# Fitting a nanobody to a DUF433 protein

The starting design is a 113-residue nanobody with no reliable predicted seat on its target, a DUF433 domain-containing protein from Candidatus Sulfopaludibacter sp. SbA4. Nothing here is measured in a lab: every structure and every outcome is computed.

Target sequence: MIEMPTDPCIEIRNQGYYLAGSRISLDSVAYALKRGQTVEEILEDFPVIENRQRLEGAIAFIQAHPVEVDAYLAEQAERYEELRKQNPPSPELLERIRRYRESKGLKSA

Starting nanobody: DVQLVESGGGLVQPGGSLRLSCAASESIAGSPVMAWYRQGPGEQRELVAVILRDLSTSYADSVKGRFTISRDNAKNMVYLLMSNLRPEDTAVYYCNRGSKSPWGQGTQVTVSS

Backbone model:
């Protein structure tokens, strides 16, 4: 798993990064930001994030470390693809995920 | 776990080139991520370059267009080709597979006139 800077708003569990004190993955917040969601929209979509200041800290972390977070998201996406080989989703779902990842643009040098 | 050994560092003049190598003790074909990090004097370790299993790459802004990461899964090697080196690239360079594996000793790159 990609090593990221430490931050009090982020904690590591089960080989993944999460918002501290919650069950919400860093992945969920990072993808919400990539969709253009505001803090308010994220709080509406993830009401278990009861601490607005902690969410704002996680957002600041993501924006300060874009290469690290994007590498982590790519690593996690490959983990999910491996698990999916054991229980393959429908072809339509696979195509939707592929298009989404391409449209979110992990930039190459 | 997997042992990673960095090599290829040295003293080079500004504008020069080096190729760093990372030899893995086990297959890296199953590694979703291979990465290079660096740590300058008194600095925190920073991510420099990433290469995925599908060979797509990402780079820190400070090295884009100058550094190229590559992987050879058949030889269990990862490389970092560094071009147009600058004094601020002076650091110990570390290879990592994006896992909980221990950090290696790294390889020192010194860019000085």
């Amino acid at each position: 798993m990609i090593e990221m800077p430490t931050d009090p708003c982020i904690e590591i569990r089960n080989q993944g990064y999460y918002l501290a004190g919650s069950r919400i993955s860093l992945d969920s917040v990072a993808y919400a930001l990539k969709r253009g969601q505001t803090v308010e929209e994220i709080l509406e979509d993830f009401p278990v994030i009861e601490n607005r200041q902690r969410l704002e800290g996680a957002i600041a972390f993501i924006q300060a470390h874009p290469v690290e977070v994007d590498a982590y998201l790519a690593e996690q996406a490959e983990r999910y693809e491996e698990l999916r080989k054991q229980n393959p989703p429908s072809p339509e779902l696979l195509e939707r995920i592929r298009r989404y990842r391409e449209s979110k643009g992990l930039k190459s040098a | 776990d997997v042992q990673l050994v960095e090599s290829g560092g040295g003293l080079v003049q500004p504008g020069g080139s080096l190729r760093l190598s990372c030899a893995a003790s086990e297959s890296i074909a199953g590694s979703p991520v291979m990465a290079w990090y660096r740590q300058g004097p008194g600095e925190q370790r920073e991510l420099v370059a990433v290469i995925l299993r599908d060979l797509s790459t990402s780079y820190a802004d400070s090295v884009k267009g100058r550094f190229t990461i590559s992987r050879d899964n058949a030889k269990n090697m990862v490389y970092l080709l560094m071009s147009n080196l600058r004094p601020e690239d002076t650091a110990v360079y570390y290879c990592n597979r994006g896992s909980k594996s221990p950090w290696g000793q790294g390889t020192q790159v010194t860019v000085s006139s």

Each mutant is built from the best design so far, the incumbent, and compared with it. Replacements are always in the nanobody, whose binding loops are CDR1, CDR2 and CDR3. Numbering runs sequentially along each chain rather than following an antibody scheme.

## D54->S, G98->D and S99->D

Q: These move negative charge from CDR2 to CDR3, at positions without established contacts. Is the mutant predicted to outperform the start?

A: No, it underperforms in the prediction. Neither design docks convincingly, so contacts cannot explain why. The start stays.

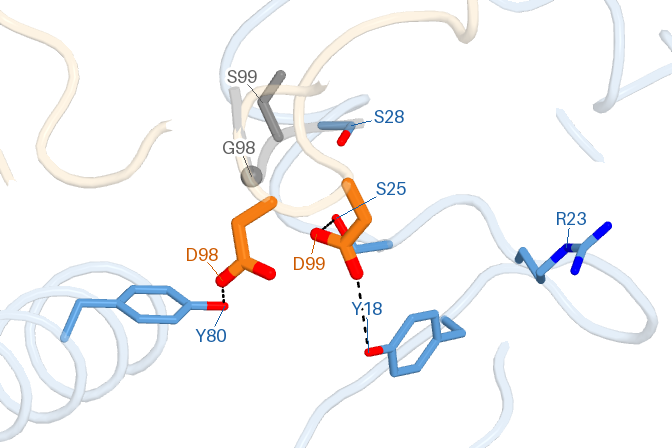
G98->D and S99->D near target Y18, R23 and Y80, with the old binder laid onto the new pose, old side chains gray, new ones orange and target residues blue. In every panel, a dashed line is a polar contact in that particular model; the text counts only contacts that most of the models share.

## G30->D and L52->Y

Q: Neither G30 in CDR1 nor L52 in CDR2 has a defined partner. Tell me if replacing them compromises predicted binding.

A: It doesn't; predicted binding is far stronger, and this becomes the incumbent. Y52 lies against target A71 and A74 and hydrogen-bonds to the A71 backbone. Small alanines probably leave room for a ring to lie close to the helix. D30 finds no consistent partner, making tyrosine the likelier contributor, though the replacements are not separated.

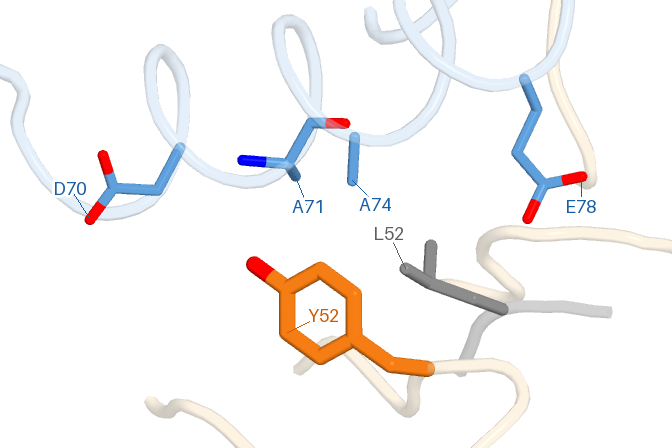
L52->Y beside target D70, A71, A74 and E78.

## Y52->H and R53->F

Q: Y52 covers those alanines, while R53 forms a salt bridge with target E78. Do these replacements weaken or strengthen binding?

A: They sharply weaken predicted binding, leaving no dependable pose. A smaller ring, or less positive charge near an acidic helix, could be responsible.

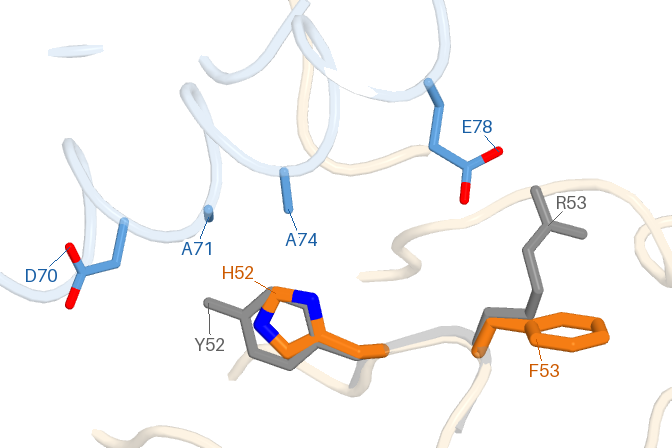
Y52->H and R53->F overlaid on the incumbent's pose, near target A71, A74 and E78.

## Y59->H, G98->S and S99->G

Q: Y59 in CDR2 grazes target V67, G98 brushes target M1, I2 and E75, and S99 rests on that methionine. Is binding preserved, improved or reduced?

A: Greatly reduced in the prediction, with the placement now uncertain. Moving the flexible glycine along by one position may reshape CDR3.

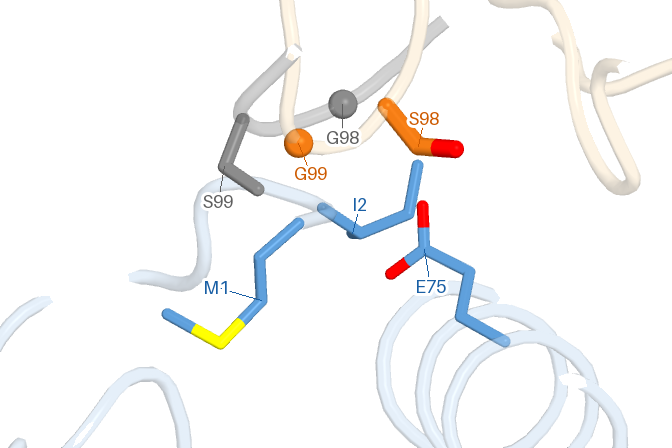
G98->S and S99->G beside target M1, I2 and E75.

## P32->W and G98->D

Q: P32 in CDR1 sits against target E75 and E78, and G98 also skims E75. What would you expect for binding?

A: Probably much weaker binding, as the prediction loses its clear pose. Tryptophan may crowd the helix, and aspartate may repel target E75.

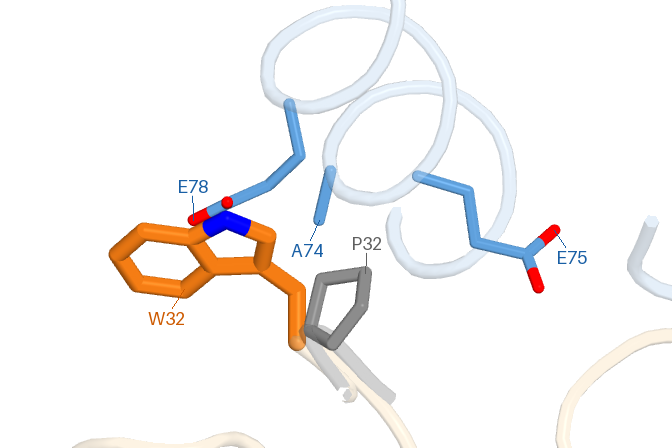
P32->W overlaid on the incumbent's pose, near target A74, E75 and E78.

## V50->T, Y52->R and G98->L

Q: V50 and Y52 in CDR2 both meet target A71, while G98 borders the target's N-terminus. Does this mutant outperform the incumbent?

A: No, it is predicted to underperform badly, with no settled position. Making the cover over target A71 more polar is one plausible cost.

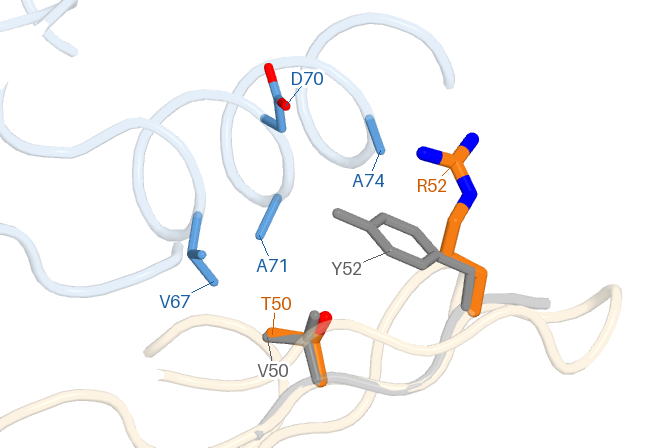
Y52->R and V50->T overlaid on the incumbent's pose, near target V67, D70, A71 and A74.

## V50->M, R97->H and G98->F

Q: V50 touches target A71, and CDR3's R97 and G98 just reach target E75. Tell me if these replacements compromise binding.

A: Yes, modelled binding is severely compromised and docking becomes unreliable. Methionine and phenylalanine may need more room than these sites offer.

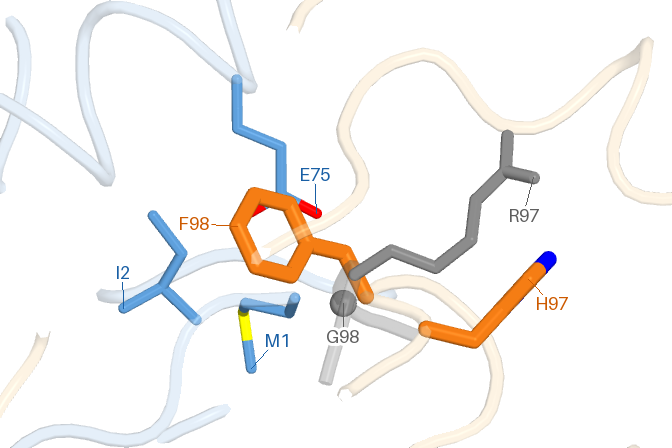
G98->F and R97->H beside target M1, I2 and E75.

## R53->E and S99->T

Q: R53 pairs with target E78, and S99 leans on target M1. Do these replacements weaken or strengthen binding?

A: They greatly weaken computed binding, and no clear pose remains. The new glutamate plausibly repels the acidic helix, although threonine may contribute.

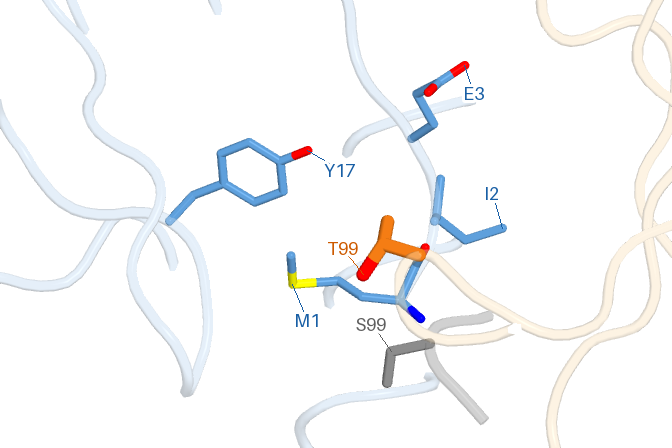
S99->T overlaid on the incumbent's pose, near target M1, I2 and E3.

## P32->V and S99->W

Q: P32 contacts target E75 and E78, and S99 contacts target M1. Is binding preserved, improved or reduced?

A: Improved in the prediction, so both replacements carry forward. V32 nestles against target A74 and E78. W99 lies against target R79, and its backbone hydrogen-bonds to target E75. Aromatic rings pair well with arginine, and valine may suit the small alanine, so either could explain the gain.

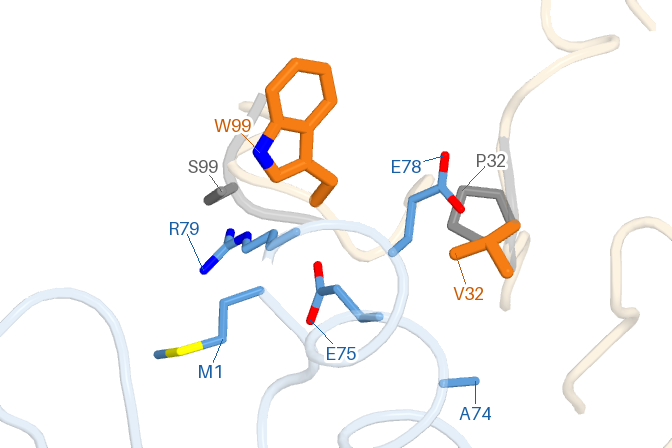
S99->W and P32->V near target A74, E75, E78 and R79, with the old binder laid onto the new pose.

## S58->I and K100->R

Q: S58 in CDR2 rests on target V67, while K100 in CDR3 grazes target M1 and Q15. What would you expect these replacements to do?

A: Probably weaken binding a great deal, as the computed placement becomes doubtful. Isoleucine may be too bulky beside target V67, though its effect is not isolated.

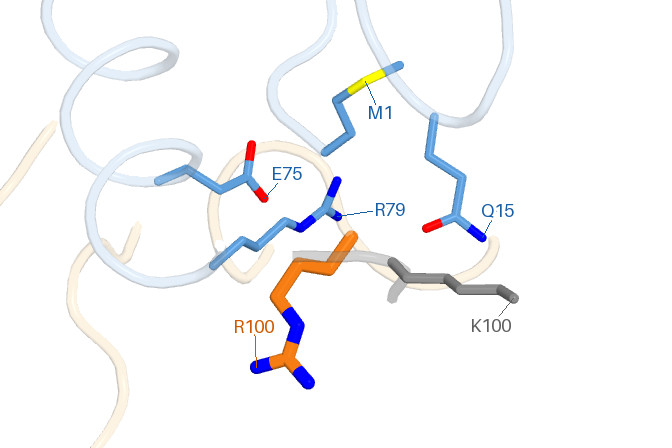
K100->R overlaid on the incumbent's pose, near target M1, Q15, E75 and R79.

## Y52->K and G98->L

Q: Y52 covers target A71 and A74, and G98 now shares a backbone-to-backbone hydrogen bond with target M1. Does this mutant outperform the incumbent?

A: No, it falls far short in the prediction and lacks a definite pose. Lysine offers no flat ring, and leucine may strain CDR3.

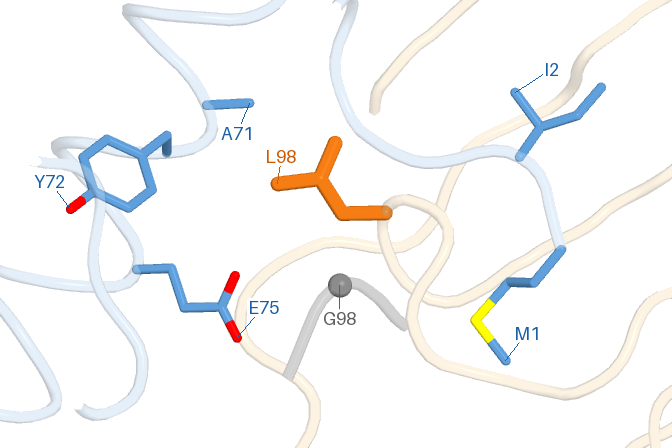
G98->L beside target M1, I2, Y72 and E75.

## Y52->S and G98->A

Q: Y52 and G98 both hydrogen-bond to the target's backbone. Tell me if these small substitutes compromise binding.

A: Yes, predicted binding suffers heavily, with no trustworthy placement. Serine keeps a hydroxyl but probably lacks the reach, and even alanine might crowd position 98.

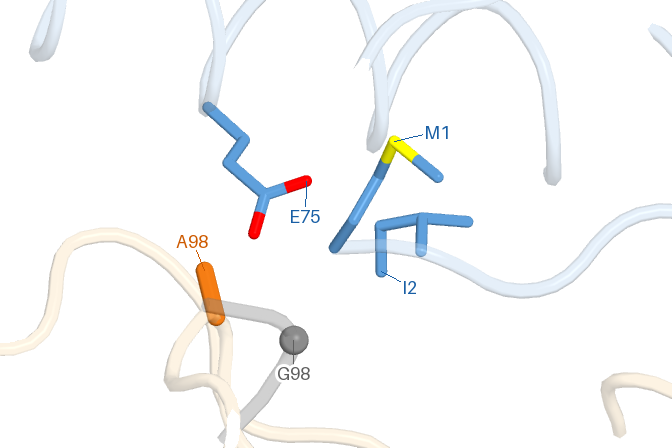
G98->A overlaid on the incumbent's pose, near target M1, I2 and E75.

## Y52->L and W99->S

Q: Y52 engages target A71 and A74, and W99 engages target E75 and R79. Does restoring their original residues weaken or strengthen binding?

A: It weakens modelled binding drastically, leaving the pose unresolved. This suggests that at least one of the two aromatics anchors the interface.

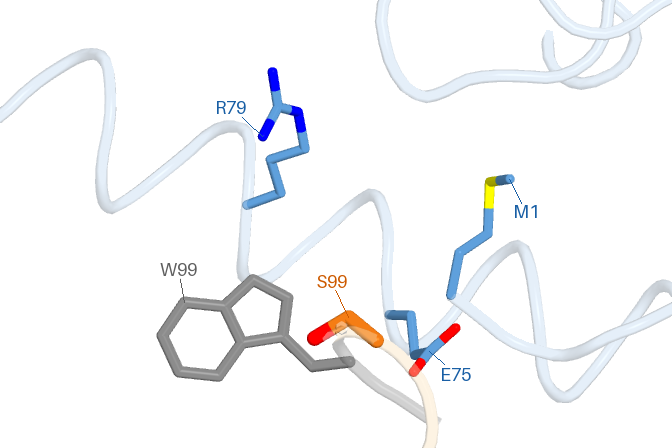
W99->S beside target M1, E75 and R79.

## Y52->W, Y59->W and G98->Y

Q: Y52 bonds to target A71, Y59 skims target V67, and G98 bonds to target M1. With all three enlarged, is binding preserved, improved or reduced?

A: Steeply reduced in the prediction, without convincing docking. The extra bulk may not fit, and tryptophan lacks tyrosine's hydroxyl.

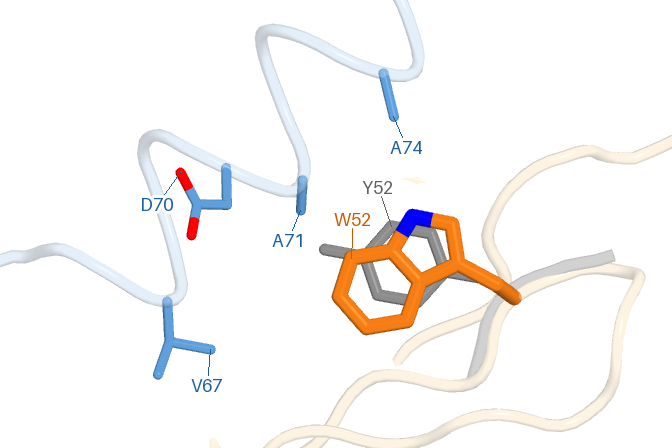
Y52->W overlaid on the incumbent's pose, near target V67, D70, A71 and A74.

## V50->T, Y59->E and G98->R

Q: The old residues meet target A71, V67 and M1, respectively. What would you expect from these more polar replacements?

A: Probably far weaker binding, with no clear computed pose. Threonine may spoil a nonpolar contact, glutamate adds acid near an acidic surface, and arginine may overfill glycine's place.

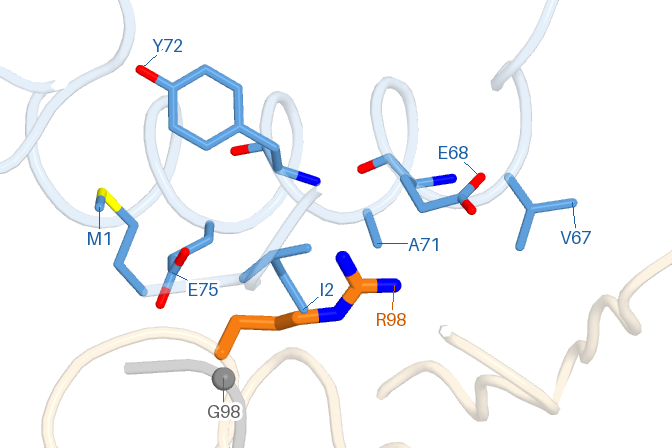
G98->R overlaid on the incumbent's pose, near target M1, E68, Y72 and E75.

## Y52->M and Y59->N

Q: Y52 lies across target A71 and A74, while Y59 only brushes target V67. Does a mutant lacking both rings outperform the incumbent?

A: No, it is predicted to do far worse, and its position is uncertain. Y52 has more contact to lose, making its replacement the likelier cause.

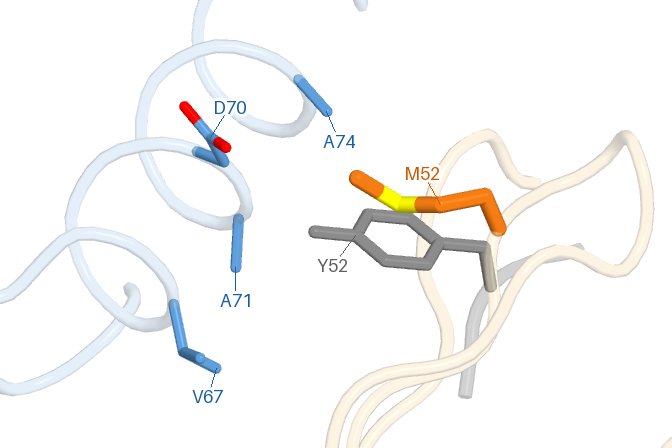
Y52->M beside target V67, D70, A71 and A74.

## R53->F and K100->I

Q: R53 pairs with target E78, and K100 lightly touches target M1 and Q15. Tell me if hydrophobic replacements compromise binding.

A: Yes, computed binding drops sharply, with no reliable pose. Removing two positive charges probably reduces attraction to this acidic target.

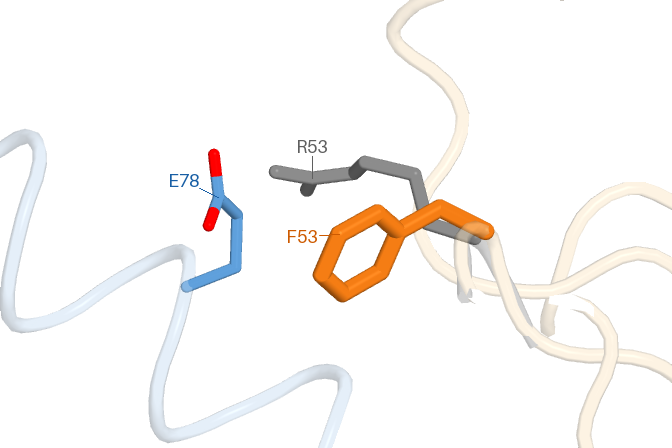
R53->F overlaid on the incumbent's pose, near target E78.

## V33->L, R53->K and K100->R

Q: V33 in CDR1 grazes target I2, A71 and A74, R53 bridges to target E78, and K100 skims target M1 and Q15. Do these replacements weaken or strengthen binding?

A: They strengthen predicted binding, giving a new incumbent. L33 settles against target A71, R100 just reaches target E82, and V32 gains a backbone hydrogen bond to target E78. K53 has no consistent partner, so the salt bridge appears dispensable here. Hydrogen bonds from nanobody Q44 to target T6 and from G98 to target M1 also disappear. Leucine's longer reach, with charge conserved, may outweigh these losses, but no single replacement can take the credit.

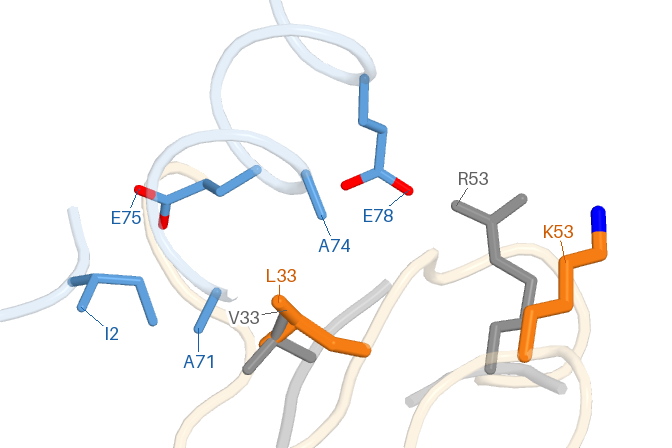
V33->L and R53->K beside target I2, A71, A74 and E78.

## What this target wants

That last mutant is the best overall, carrying G30->D, P32->V, V33->L, L52->Y, R53->K, S99->W and K100->R. It is predicted to bind far better than the start, although confidence in its interface is only moderate.

Final nanobody: DVQLVESGGGLVQPGGSLRLSCAASESIADSVLMAWYRQGPGEQRELVAVIYKDLSTSYADSVKGRFTISRDNAKNMVYLLMSNLRPEDTAVYYCNRGWRSPWGQGTQVTVSS

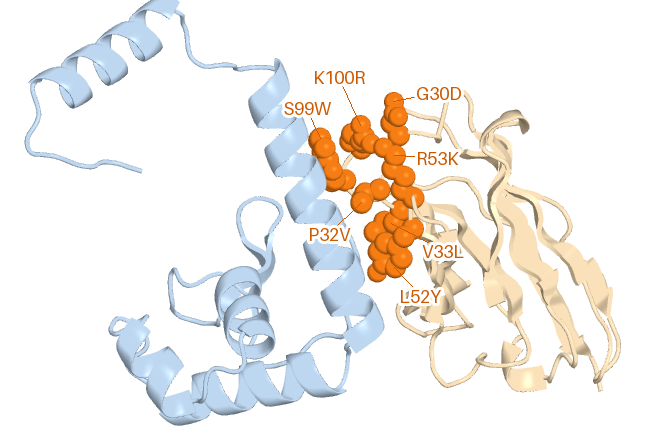
The whole final complex, with the target pale blue, the nanobody pale orange and side chains that differ from the start as orange spheres.

The predictions favor a snug, mostly nonpolar cover over target A71 and A74. Nanobody Y52 supplies a ring and a hydrogen bond to the helix backbone, supported by the aliphatic V32, L33 and V50. Farther along the helix, they favor a large aromatic at nanobody position 99, where tryptophan meets target E75, R79 and E82.

Unchanged residues complete the modelled interface. Framework Y37 and W103 hydrogen-bond to target E3, and framework R45 forms a salt bridge with it. The nanobody's hydrophobic L47 and small S58 rest against target V67.

The predictions also favor keeping positive charge at nanobody positions 53 and 100, and glycine at 98. They disfavor mutants that replace Y52, make position 50 polar or longer, or put tryptophan at 32 or isoleucine at 58. Because replacements always come in groups, each preference is an inference, but together they point to close packing on the target's alanines, positive charge near its acids, and no added bulk at nanobody position 98.